Side-chain variants of a minibinder against a Pseudomonas HEAT repeat domain-containing protein

The binder covered a mostly helical surface of its target, a HEAT repeat domain-containing protein from Pseudomonas. This surface comprised an aspartate-rich stretch, a neighbouring group of glutamates, and a short loop leading into a helix that presented threonine, leucine and methionine side chains between an arginine and a lysine. All structures and binding effects described here were computed, and experiments would be needed to confirm them.

Target sequence: MFKEYEFLLDSIGSEDYWSDVGIDIAASKISQFDSLSWGELEYALSVKSEMWRGRCAESLGDSNDERALRILLALLKAEEESVVIHAIESIESIFLAGYIFDKSQAILALNEGFKEGNRTLKLMKTTLAKKLSE

Starting binder, 64 residues: MRRRLNRTYRLYLEALKLASNAGTPEADEYLEELIEERARFASGEGITPEAFDAFVMEVLRKFR

Predicted starting complex, target first:
């Protein structure tokens, strides 16, 4: 389960193939995760590259599992702008699908920890937090 | 959401980066607009894929 997902995110060399096909395959594997696989994913995020973590964030946007949202909220704290952007977009996707049952945790996380000088991330986070509040 | 629409999304991410790095008041206005139009596109609030694509391309043309 997790090992197949881990390898998939590492092995696709084409960004176009990843975007057109790879994300959907990864999301399908996530839909089959047991509790062990989710735990392995959470640990892997502490040791994986920017590219891998960004792909992870992208692949979580179709999941109805609460652990997907929890991981995406943690990824909002990433140092890499690309990872944070993908996390924001996947949280929005989960919200639009109707999978966010407790919005308060997401709203708090989106309104936290703005880095000095990163206006893009601040605007993206506050825009989504406002949408969740409506 | 089909992943072929994500080619525009990658261009959107590039446009965000270019506008953010330009650092001018004009670029900041485009940055705000990009984020708002993306949110409207994601919500289905009346912006078409073609209109969103056109705006993304305008920003790329402006700041490349």
């Amino acid at each position: 389960m997790f090992k197949e997902y881990e390898f998939l995110l590492d092995s696709i060399g084409s960004e176009d193939y990843w975007s057109d096909v790879g994300i959907d395959i990864a999301a399908s594997k996530i839909s089959q995760f047991d509790s062990l696989s989710w735990g392995e994913l959470e640990y892997a995020l502490s040791v994986k590259s920017e590219m891998w973590r960004g792909r992870c964030a992208e692949s979580l946007g179709d999941s109805n599992d609460e652990r997907a949202l929890r991981i995406l909220l943690a990824l909002l704290k990433a140092e890499e702008e690309s990872v944070v952007i993908h996390a924001i977009e996947s949280i929005e996707s989960i919200f639009l699908a109707g999978y966010i049952f407790d919005k308060s945790q997401a709203i708090l996380a989106l309104n936290e920890g703005f880095k000095e000088g990163n206006r893009t991330l601040k605007l993206m986070k506050t825009t989504l937090a406002k949408k969740l509040s409506e | 959401m089909r992943r072929r629409l994500n080619r525009t999304y990658r261009l959107y991410l590039e446009a965000l980066k270019l506008a953010s790095n330009a650092g001018t008041p004009e670029a900041d206005e485009y940055l705000e607009e990009l984020i708002e139009e993306r949110a409207r596109f994601a919500s289905g609030e009346g912006i078409t894929p073609e209109a969103f694509d056109a705006f993304v391309m305008e920003v790329l043309r402006k700041f490349r």

Target residues are labelled as such throughout, and all others belong to the binder. In the starting model, helix 1 formed salt bridges from Arg3 to target Asp24 and Asp62 and from Arg10 to target Asp16. Further along, Tyr9 hydrogen-bonded to target Glu89, while Leu16 and Ser20 met target Thr120. On helix 2, Asp28 and Glu32 engaged target Arg119, Leu31 and Ile35 lay against the patch around target Thr120, and Arg38 paired with target Glu89 and Glu92.

(1) Changing Tyr9 to Asp and Lys17 to Ile gave a mutant that ranked lower than the starting design. Tyr9 had both rested against target Glu89 and hydrogen-bonded to it, whereas Lys17 had no stable contact. The mutant could not be placed reliably on the target. Aspartate probably suited the site poorly because it removed the ring and brought a negative charge toward a glutamate.

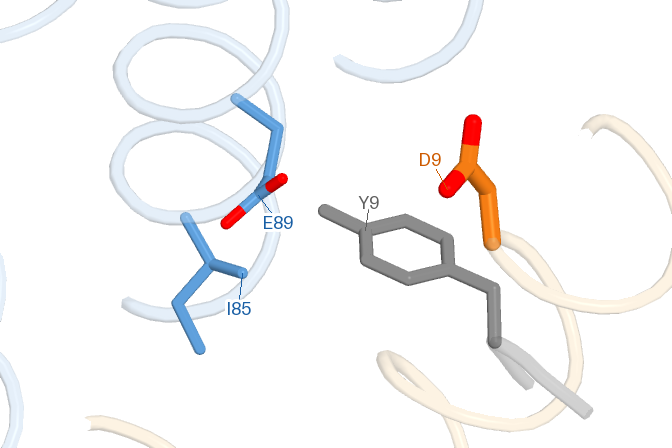
Tyr9 to Asp beside target Ile85 and Glu89, with the old side chain in gray, the new one in orange and target residues in blue. Each close-up shows one of several predicted models, with close polar atoms joined by dashes; the text follows the consensus of the predictions, so the two can differ.

(2) A mutant combining Arg3 to Tyr, Lys17 to Ile and Ser20 to Lys was expected to be a weaker binder than the start. Arg3 had lain against target Ile23 while pairing with two aspartates, and Ser20 had hydrogen-bonded to target Thr120. No dependable complex emerged. Tyrosine cannot form those salt bridges, which may account for part of the decline.

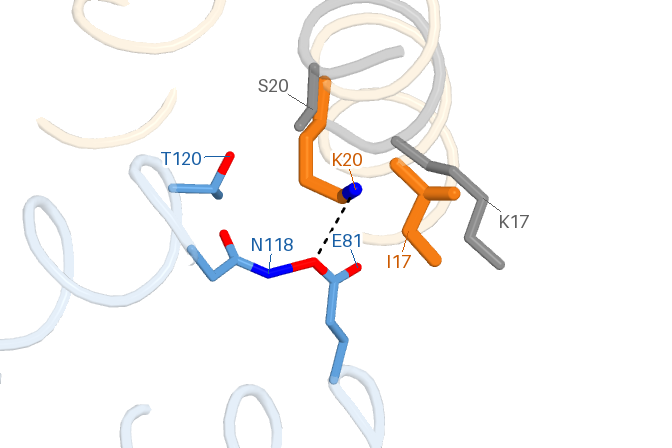
Ser20 to Lys and Lys17 to Ile, with target Glu81, Asn118 and Thr120.

(3) With Tyr9 to Asn and Arg38 to Tyr, the design ranked below the start. Both original residues had engaged target Glu89, one from each helix, and Arg38 had also reached target Glu92. The new contacts were uncertain, but a shorter side chain at position 9 and a neutral one at 38 plausibly left these glutamates without good partners.

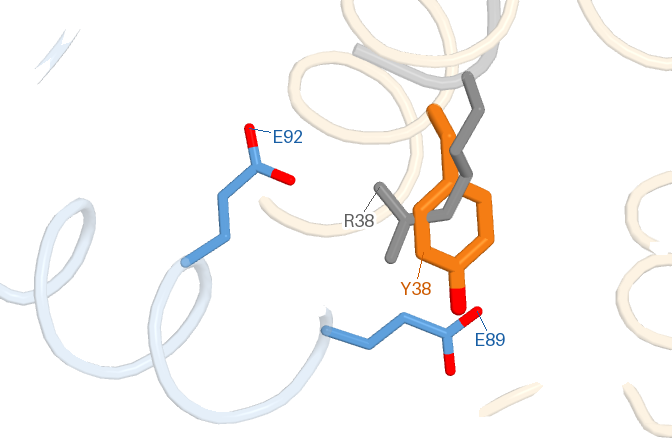
Arg38 to Tyr, with target Glu89 and Glu92.

(4) Arg4 to His together with Ser20 to Tyr lowered the ranking relative to the start. Arg4 had only grazed target Asp20, while Ser20 had supplied a hydrogen bond to target Thr120. A bulky ring may have fitted badly where the target loop entered its helix, although the bound arrangement was too uncertain to show this.

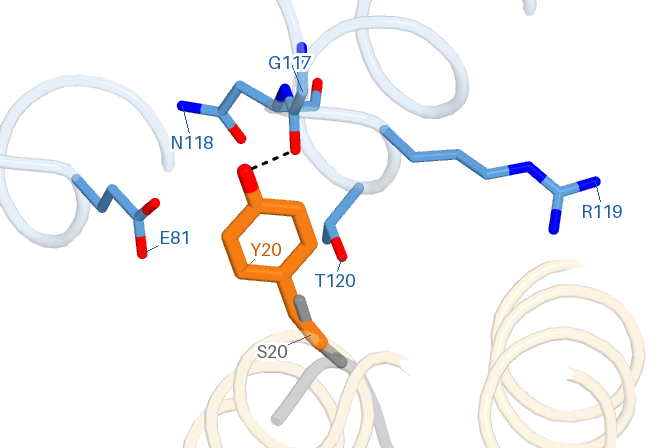
Ser20 to Tyr, with target Glu81 and Gly117 through Thr120.

(5) The mutant carrying Met1 to Arg, Ser20 to Glu and Met57 to Gln ranked far higher than the start and became the best design so far. Position 1, at the chain's tip, and position 57, in helix 3, had no consistent target contact before or after. Glu20 kept the hydrogen bond to target Thr120 and added one to the backbone of target Arg119, despite lying near the like-charged target Glu81. Backbone NH groups at the beginning of a helix are good partners for a carboxylate, so Glu20 was the likeliest contributor, though it was not tested alone. All three edits were carried forward.

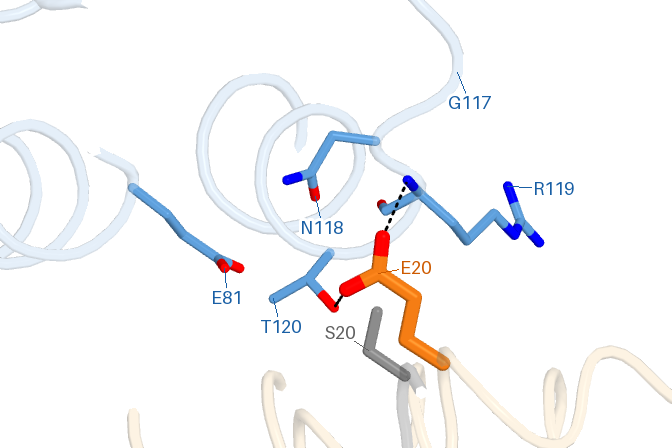
Ser20 to Glu, with target Glu81 and Gly117 through Thr120.

(6) Glu20 to Arg with Leu31 to Met was expected to give a much weaker binder than mutant 5. Glu20 had hydrogen-bonded to target Arg119 and Thr120, and Leu31 had nestled against both and against target Leu123. The mutant had no well-defined position on the target. Arginine cannot replace a carboxylate as a hydrogen-bond acceptor, and the more flexible methionine may also have loosened the packing.

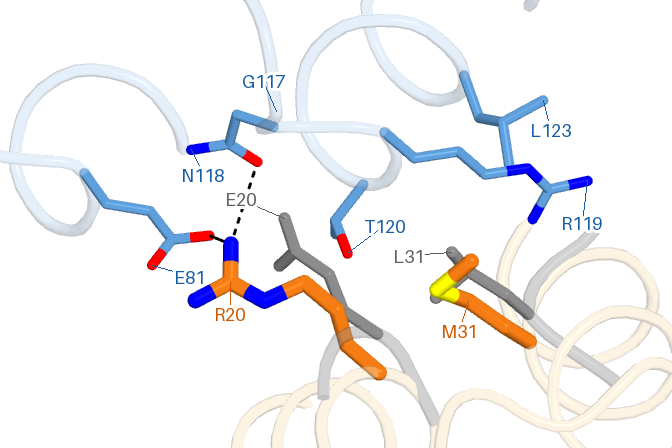
Glu20 to Arg and Leu31 to Met, with target Glu81, Arg119, Thr120 and Leu123.

(7) The single edit Leu16 to Lys ranked far below mutant 5. Leu16, in helix 1, had sat against target Thr120, and no reliable complex was obtained with lysine in its place. The loss was attributable to this position alone, probably reflecting the cost of burying a charge at a largely nonpolar contact.

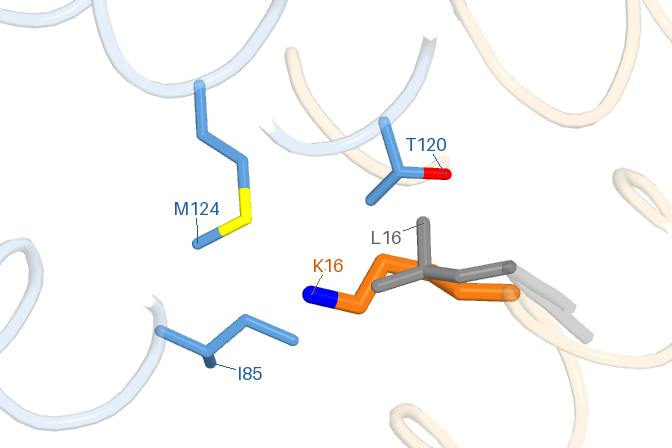
Leu16 to Lys, with target Ile85, Thr120 and Met124.

(8) Introducing Leu13 to Trp and Ile35 to His dropped the design far below mutant 5 in rank. Leu13 had only brushed target Ile85, but Ile35 had covered target Leu123, Met124 and Thr127. Neither new side chain could be located with confidence. Polar histidine may have matched that patch poorly, or the large tryptophan may have crowded the interface.

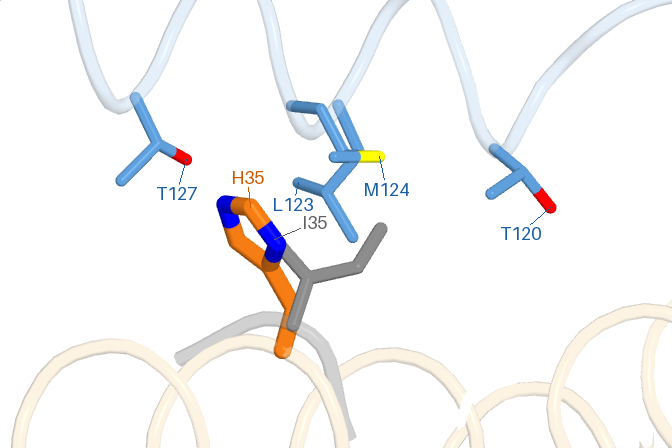
Ile35 to His, with target Thr120, Leu123, Met124 and Thr127.

(9) Arg10 to Ser and Glu20 to Trp yielded a mutant predicted to bind far more weakly than mutant 5. The edits removed the groups responsible for the salt bridge to target Asp16 and the hydrogen bonds to target Arg119 and Thr120. The resulting geometry was unresolved, but helix 1 had presumably lost two widely spaced polar attachments at once.

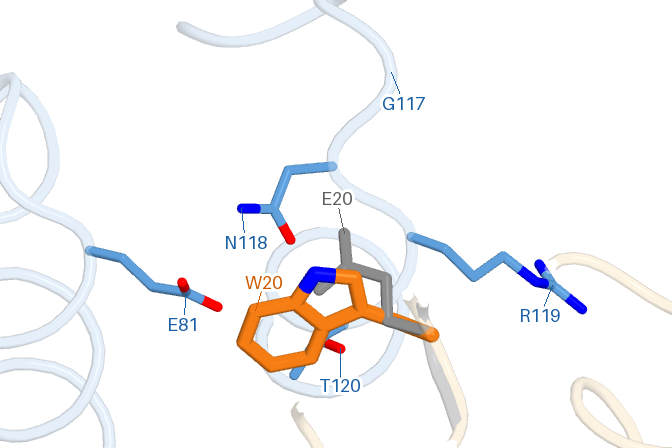
Glu20 to Trp, superimposed on the earlier complex, with target Glu81 and Gly117 through Thr120.

(10) On its own, Leu5 to Phe ranked higher than mutant 5, and this mutant became the best design so far. Neither side chain at this helix 1 position made a lasting contact with the target. Elsewhere, Ile35 regained the packing against target Thr120 seen in the starting model. The ring might have adjusted how the binder's helices sat together, but the contacts did not directly explain the gain.

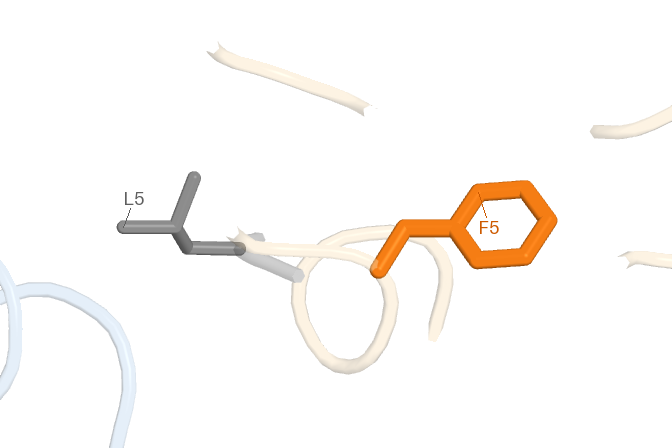
Leu5 to Phe, with the earlier binder superimposed on the new complex and no target residue near enough to draw.

(11) Ala39 to Ser with Ser43 to Ala ranked about level with mutant 10, which was retained. Ser39 preserved a backbone hydrogen bond to target Lys131 and added side-chain bonds to target Glu92 and Lys131. Ala43 gave up the serine's bond to target Lys131 and instead touched target Leu96. The gains and losses at this end of helix 2 may have offset each other.

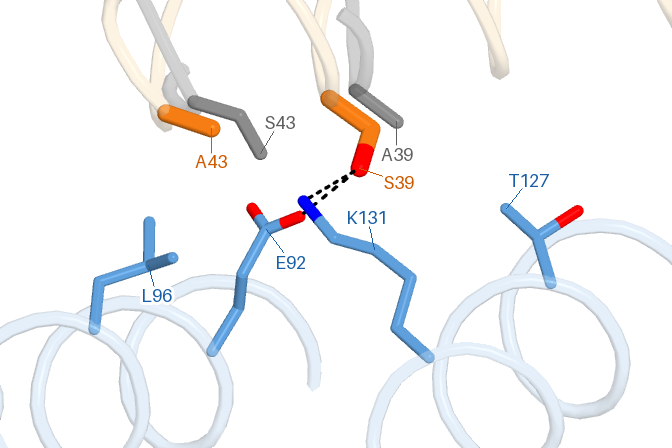
Ala39 to Ser and Ser43 to Ala, with target Glu92, Leu96, Thr127 and Lys131.

(12) Ala42 to Leu left the ranking essentially unchanged from mutant 10 and was not kept. Alanine had scarcely reached target Glu92 and Leu96, whereas leucine rested on target Glu92. Arg4 gained a salt bridge to target Asp62, along with packing and a hydrogen bond to target Ser93. However, Asn6 lost its contacts with target Ser19 and Asp20, and Tyr9 lost its hydrogen bond to target Glu89. The extra bulk appeared to redistribute contacts without net benefit.

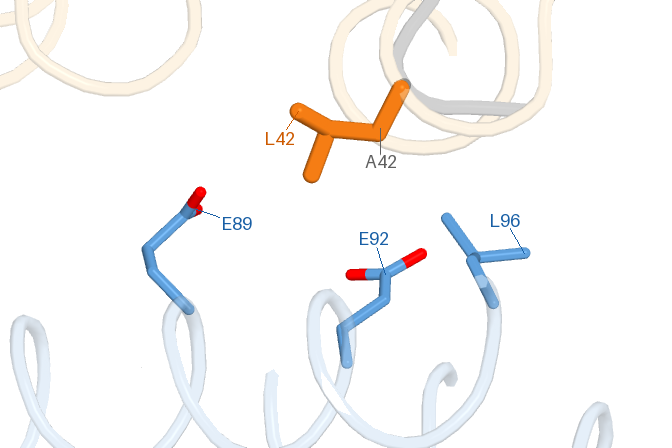
Ala42 to Leu, with target Glu89, Glu92 and Leu96.

(13) Together, Tyr9 to Glu, Leu16 to Arg and Glu20 to Leu ranked far lower than mutant 10. Tyr9 had contacted target His86 and Glu89, Leu16 had met target Thr120, and Glu20 had engaged target Asn118 through Thr120. No trustworthy binding mode was found. Each edit offered a possible cause: an acid facing an acid, a charge at a nonpolar contact, and a hydrocarbon replacing a hydrogen-bond acceptor.

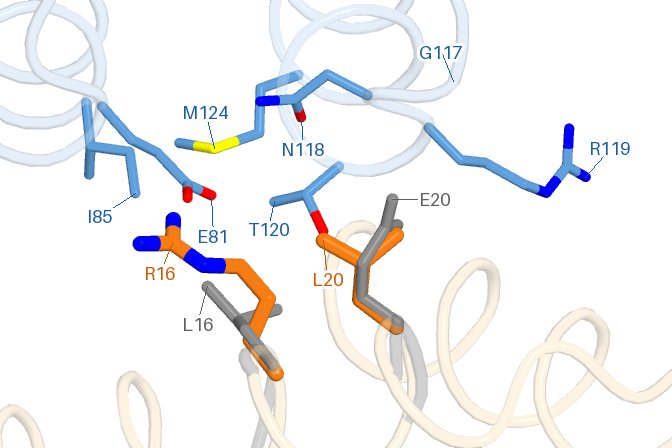
Glu20 to Leu and Leu16 to Arg, superimposed on the earlier complex, with target Glu81, Ile85, Arg119, Thr120 and Met124.

(14) The Leu16 to Ile mutant was expected to bind about as well as mutant 10, so leucine stayed. Packing at position 16 shifted from target Thr120 to target Met124. Tyr9 lost contact with target His86, Glu20 with the backbone of target Arg119, and Ile35 with target Thr120. Set beside the lysine mutant, this suggested that nonpolar character mattered more here than exact shape.

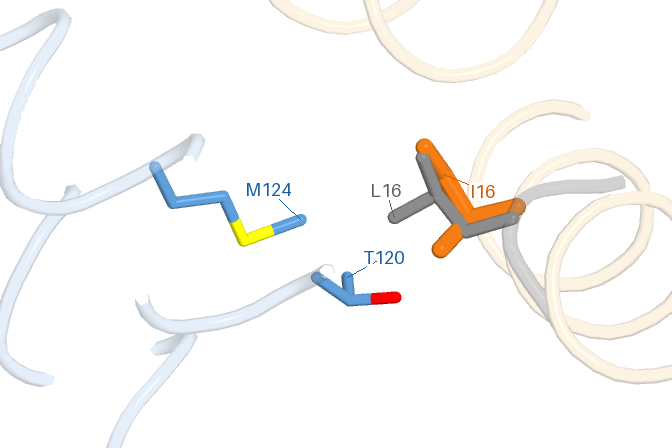
Leu16 to Ile, with target Thr120 and Met124.

(15) Pairing Ser43 to Ala with Ile47 to Val raised the ranking above mutant 10, and both edits passed into the best design so far. Position 43 again traded a hydrogen bond to target Lys131 for packing on target Leu96, while loop position 47 had no steady contact in either form. Target Lys131 also lost its backbone hydrogen bond with Ala39 but gained a salt bridge with Glu45. This exchange may have given both the leucine and the lysine more suitable partners. Because Ala43 had brought no gain alongside Ser39, neither edit could be credited alone.

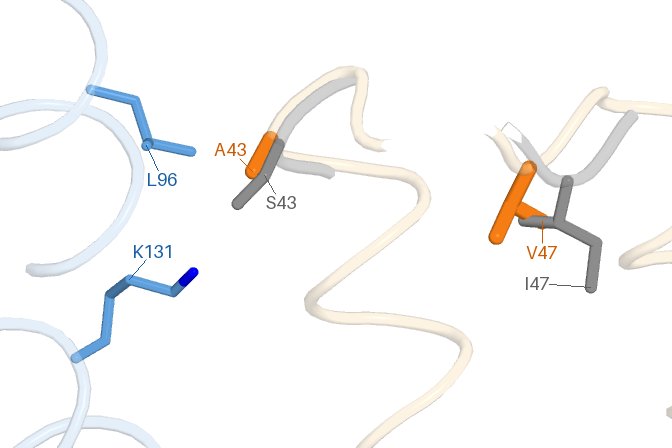
Ser43 to Ala and Ile47 to Val, with target Leu96 and Lys131.

(16) After Arg38 to Asp and Glu45 to Gln, predicted binding was much weaker than for mutant 15. Arg38 had formed salt bridges with target Glu89 and Glu92, and the loop residue Glu45 with target Lys131. Although the complex could not be modelled reliably, aspartate would be expected to repel the glutamates, and neutral glutamine could not sustain an ion pair.

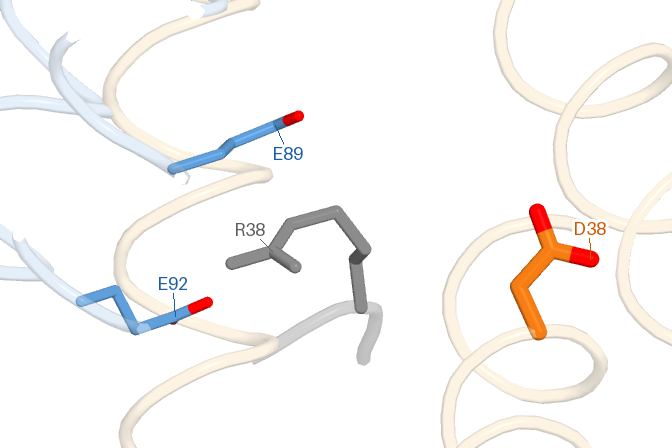
Arg38 to Asp, superimposed on the earlier complex, with target Glu89 and Glu92.

(17) The combination of Arg2 to Gln, Arg38 to Met and Ala39 to Leu ranked far below mutant 15. Arg2 had made only glancing contact with target Ile23 and Glu58, as had Ala39 with target Glu92 and Thr127. The mutant's placement was uncertain. Methionine retained much of arginine's length without its charge, making the loss of the Arg38 salt bridges a likely cause, though crowding by Leu39 remained possible.

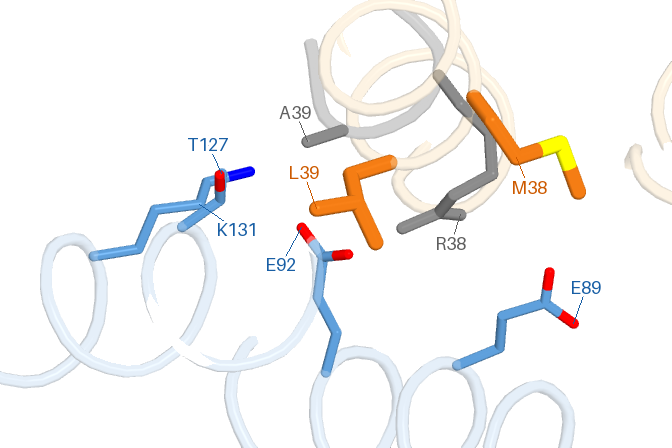
Ala39 to Leu and Arg38 to Met, with target Glu89, Glu92, Thr127 and Lys131.

(18) A mutant bearing Asn6 to Gln, Arg38 to Asp and Ala43 to Tyr was expected to be a far weaker binder than mutant 15. Gln6 kept neither the packing on target Ser19 nor the hydrogen bond to target Asp20. Asp38 replaced the arginine's salt bridges with a negative charge close to target Glu92. Tyr43 spread across target Glu92, Phe95, Leu96 and Lys131, where alanine had met only the leucine, but this broader contact evidently did not compensate.

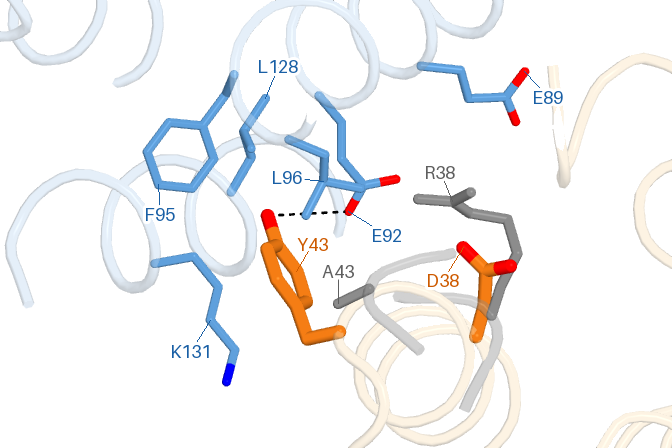
Ala43 to Tyr and Arg38 to Asp, with target Glu89, Glu92, Phe95, Leu96 and Lys131.

(19) Tyr9 to Phe, Leu31 to Ala and Arg38 to Gly produced a much lower ranking than mutant 15. The edits removed the hydroxyl that had bonded to target Glu89, most of the side chain lying on target Arg119, Thr120 and Leu123, and the charge paired with target Glu89 and Glu92. No convincing complex remained. Any of these losses could have contributed, and glycine may also have destabilized helix 2.

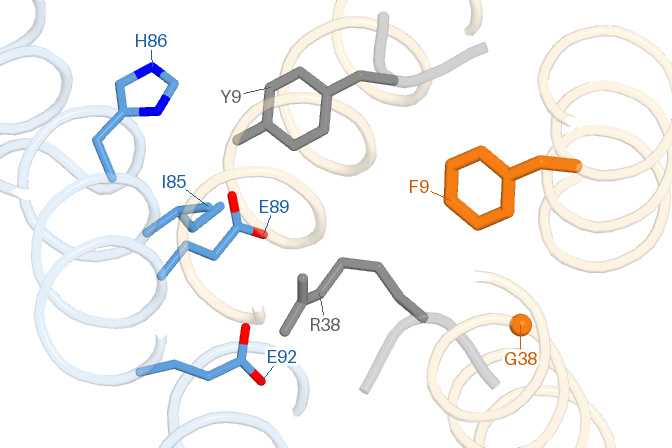
Tyr9 to Phe and Arg38 to Gly, superimposed on the earlier complex, with target Ile85, His86, Glu89 and Glu92.

Mutant 15 was the best design overall. It ranked far higher than the start and had a confidently predicted interface. It carried Met1 to Arg, Leu5 to Phe, Ser20 to Glu, Ser43 to Ala, Ile47 to Val and Met57 to Gln.

Final binder: RRRRFNRTYRLYLEALKLAENAGTPEADEYLEELIEERARFAAGEGVTPEAFDAFVQEVLRKFR

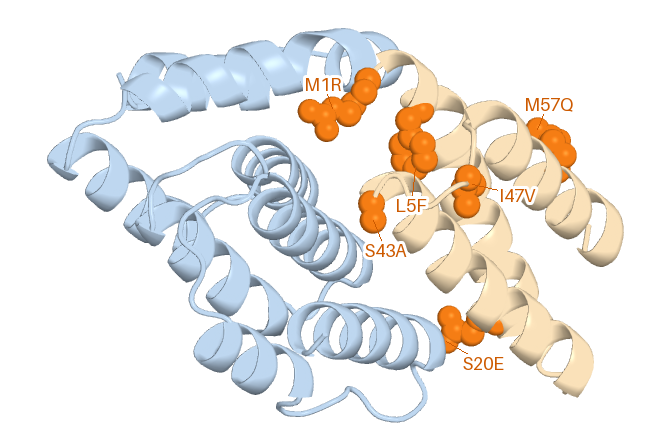
The final complex, with the target in pale blue, the binder in pale orange and side chains that differ from the start as orange spheres.

Overall, the predictions favored a nonpolar contact patch bordered by matched polar groups. Leu16, Leu31 and Ile35 covered the surface formed by target Thr120, Leu123, Met124 and Thr127, with isoleucine also tolerated at position 16. Beside this patch, the preferred design used glutamate at position 20 to hydrogen-bond with target Thr120 and the backbone of target Arg119. It presented Tyr9 to target Glu89 and a positive Arg38 to target Glu89 and Glu92. Every mutant that replaced Tyr9, Glu20 or Arg38 ranked lower, although each carried other edits too.

At the edges, the favored arrangement placed Arg3, Asn6 and Arg10 along the target's aspartate-rich stretch, Asp28 and Glu45 against target Arg119 and Lys131 respectively, and a small Ala43 on target Leu96. Phenylalanine was preferred to leucine at position 5 despite making no steady contact. The predictions argued against a positive charge at position 16 and, less directly, against acids at 9 or 38, loss of the charge at 38, histidine at 35, and basic, aromatic or aliphatic replacements at 20. Added contacts at positions 39, 42 or 43 did not guarantee stronger predicted binding.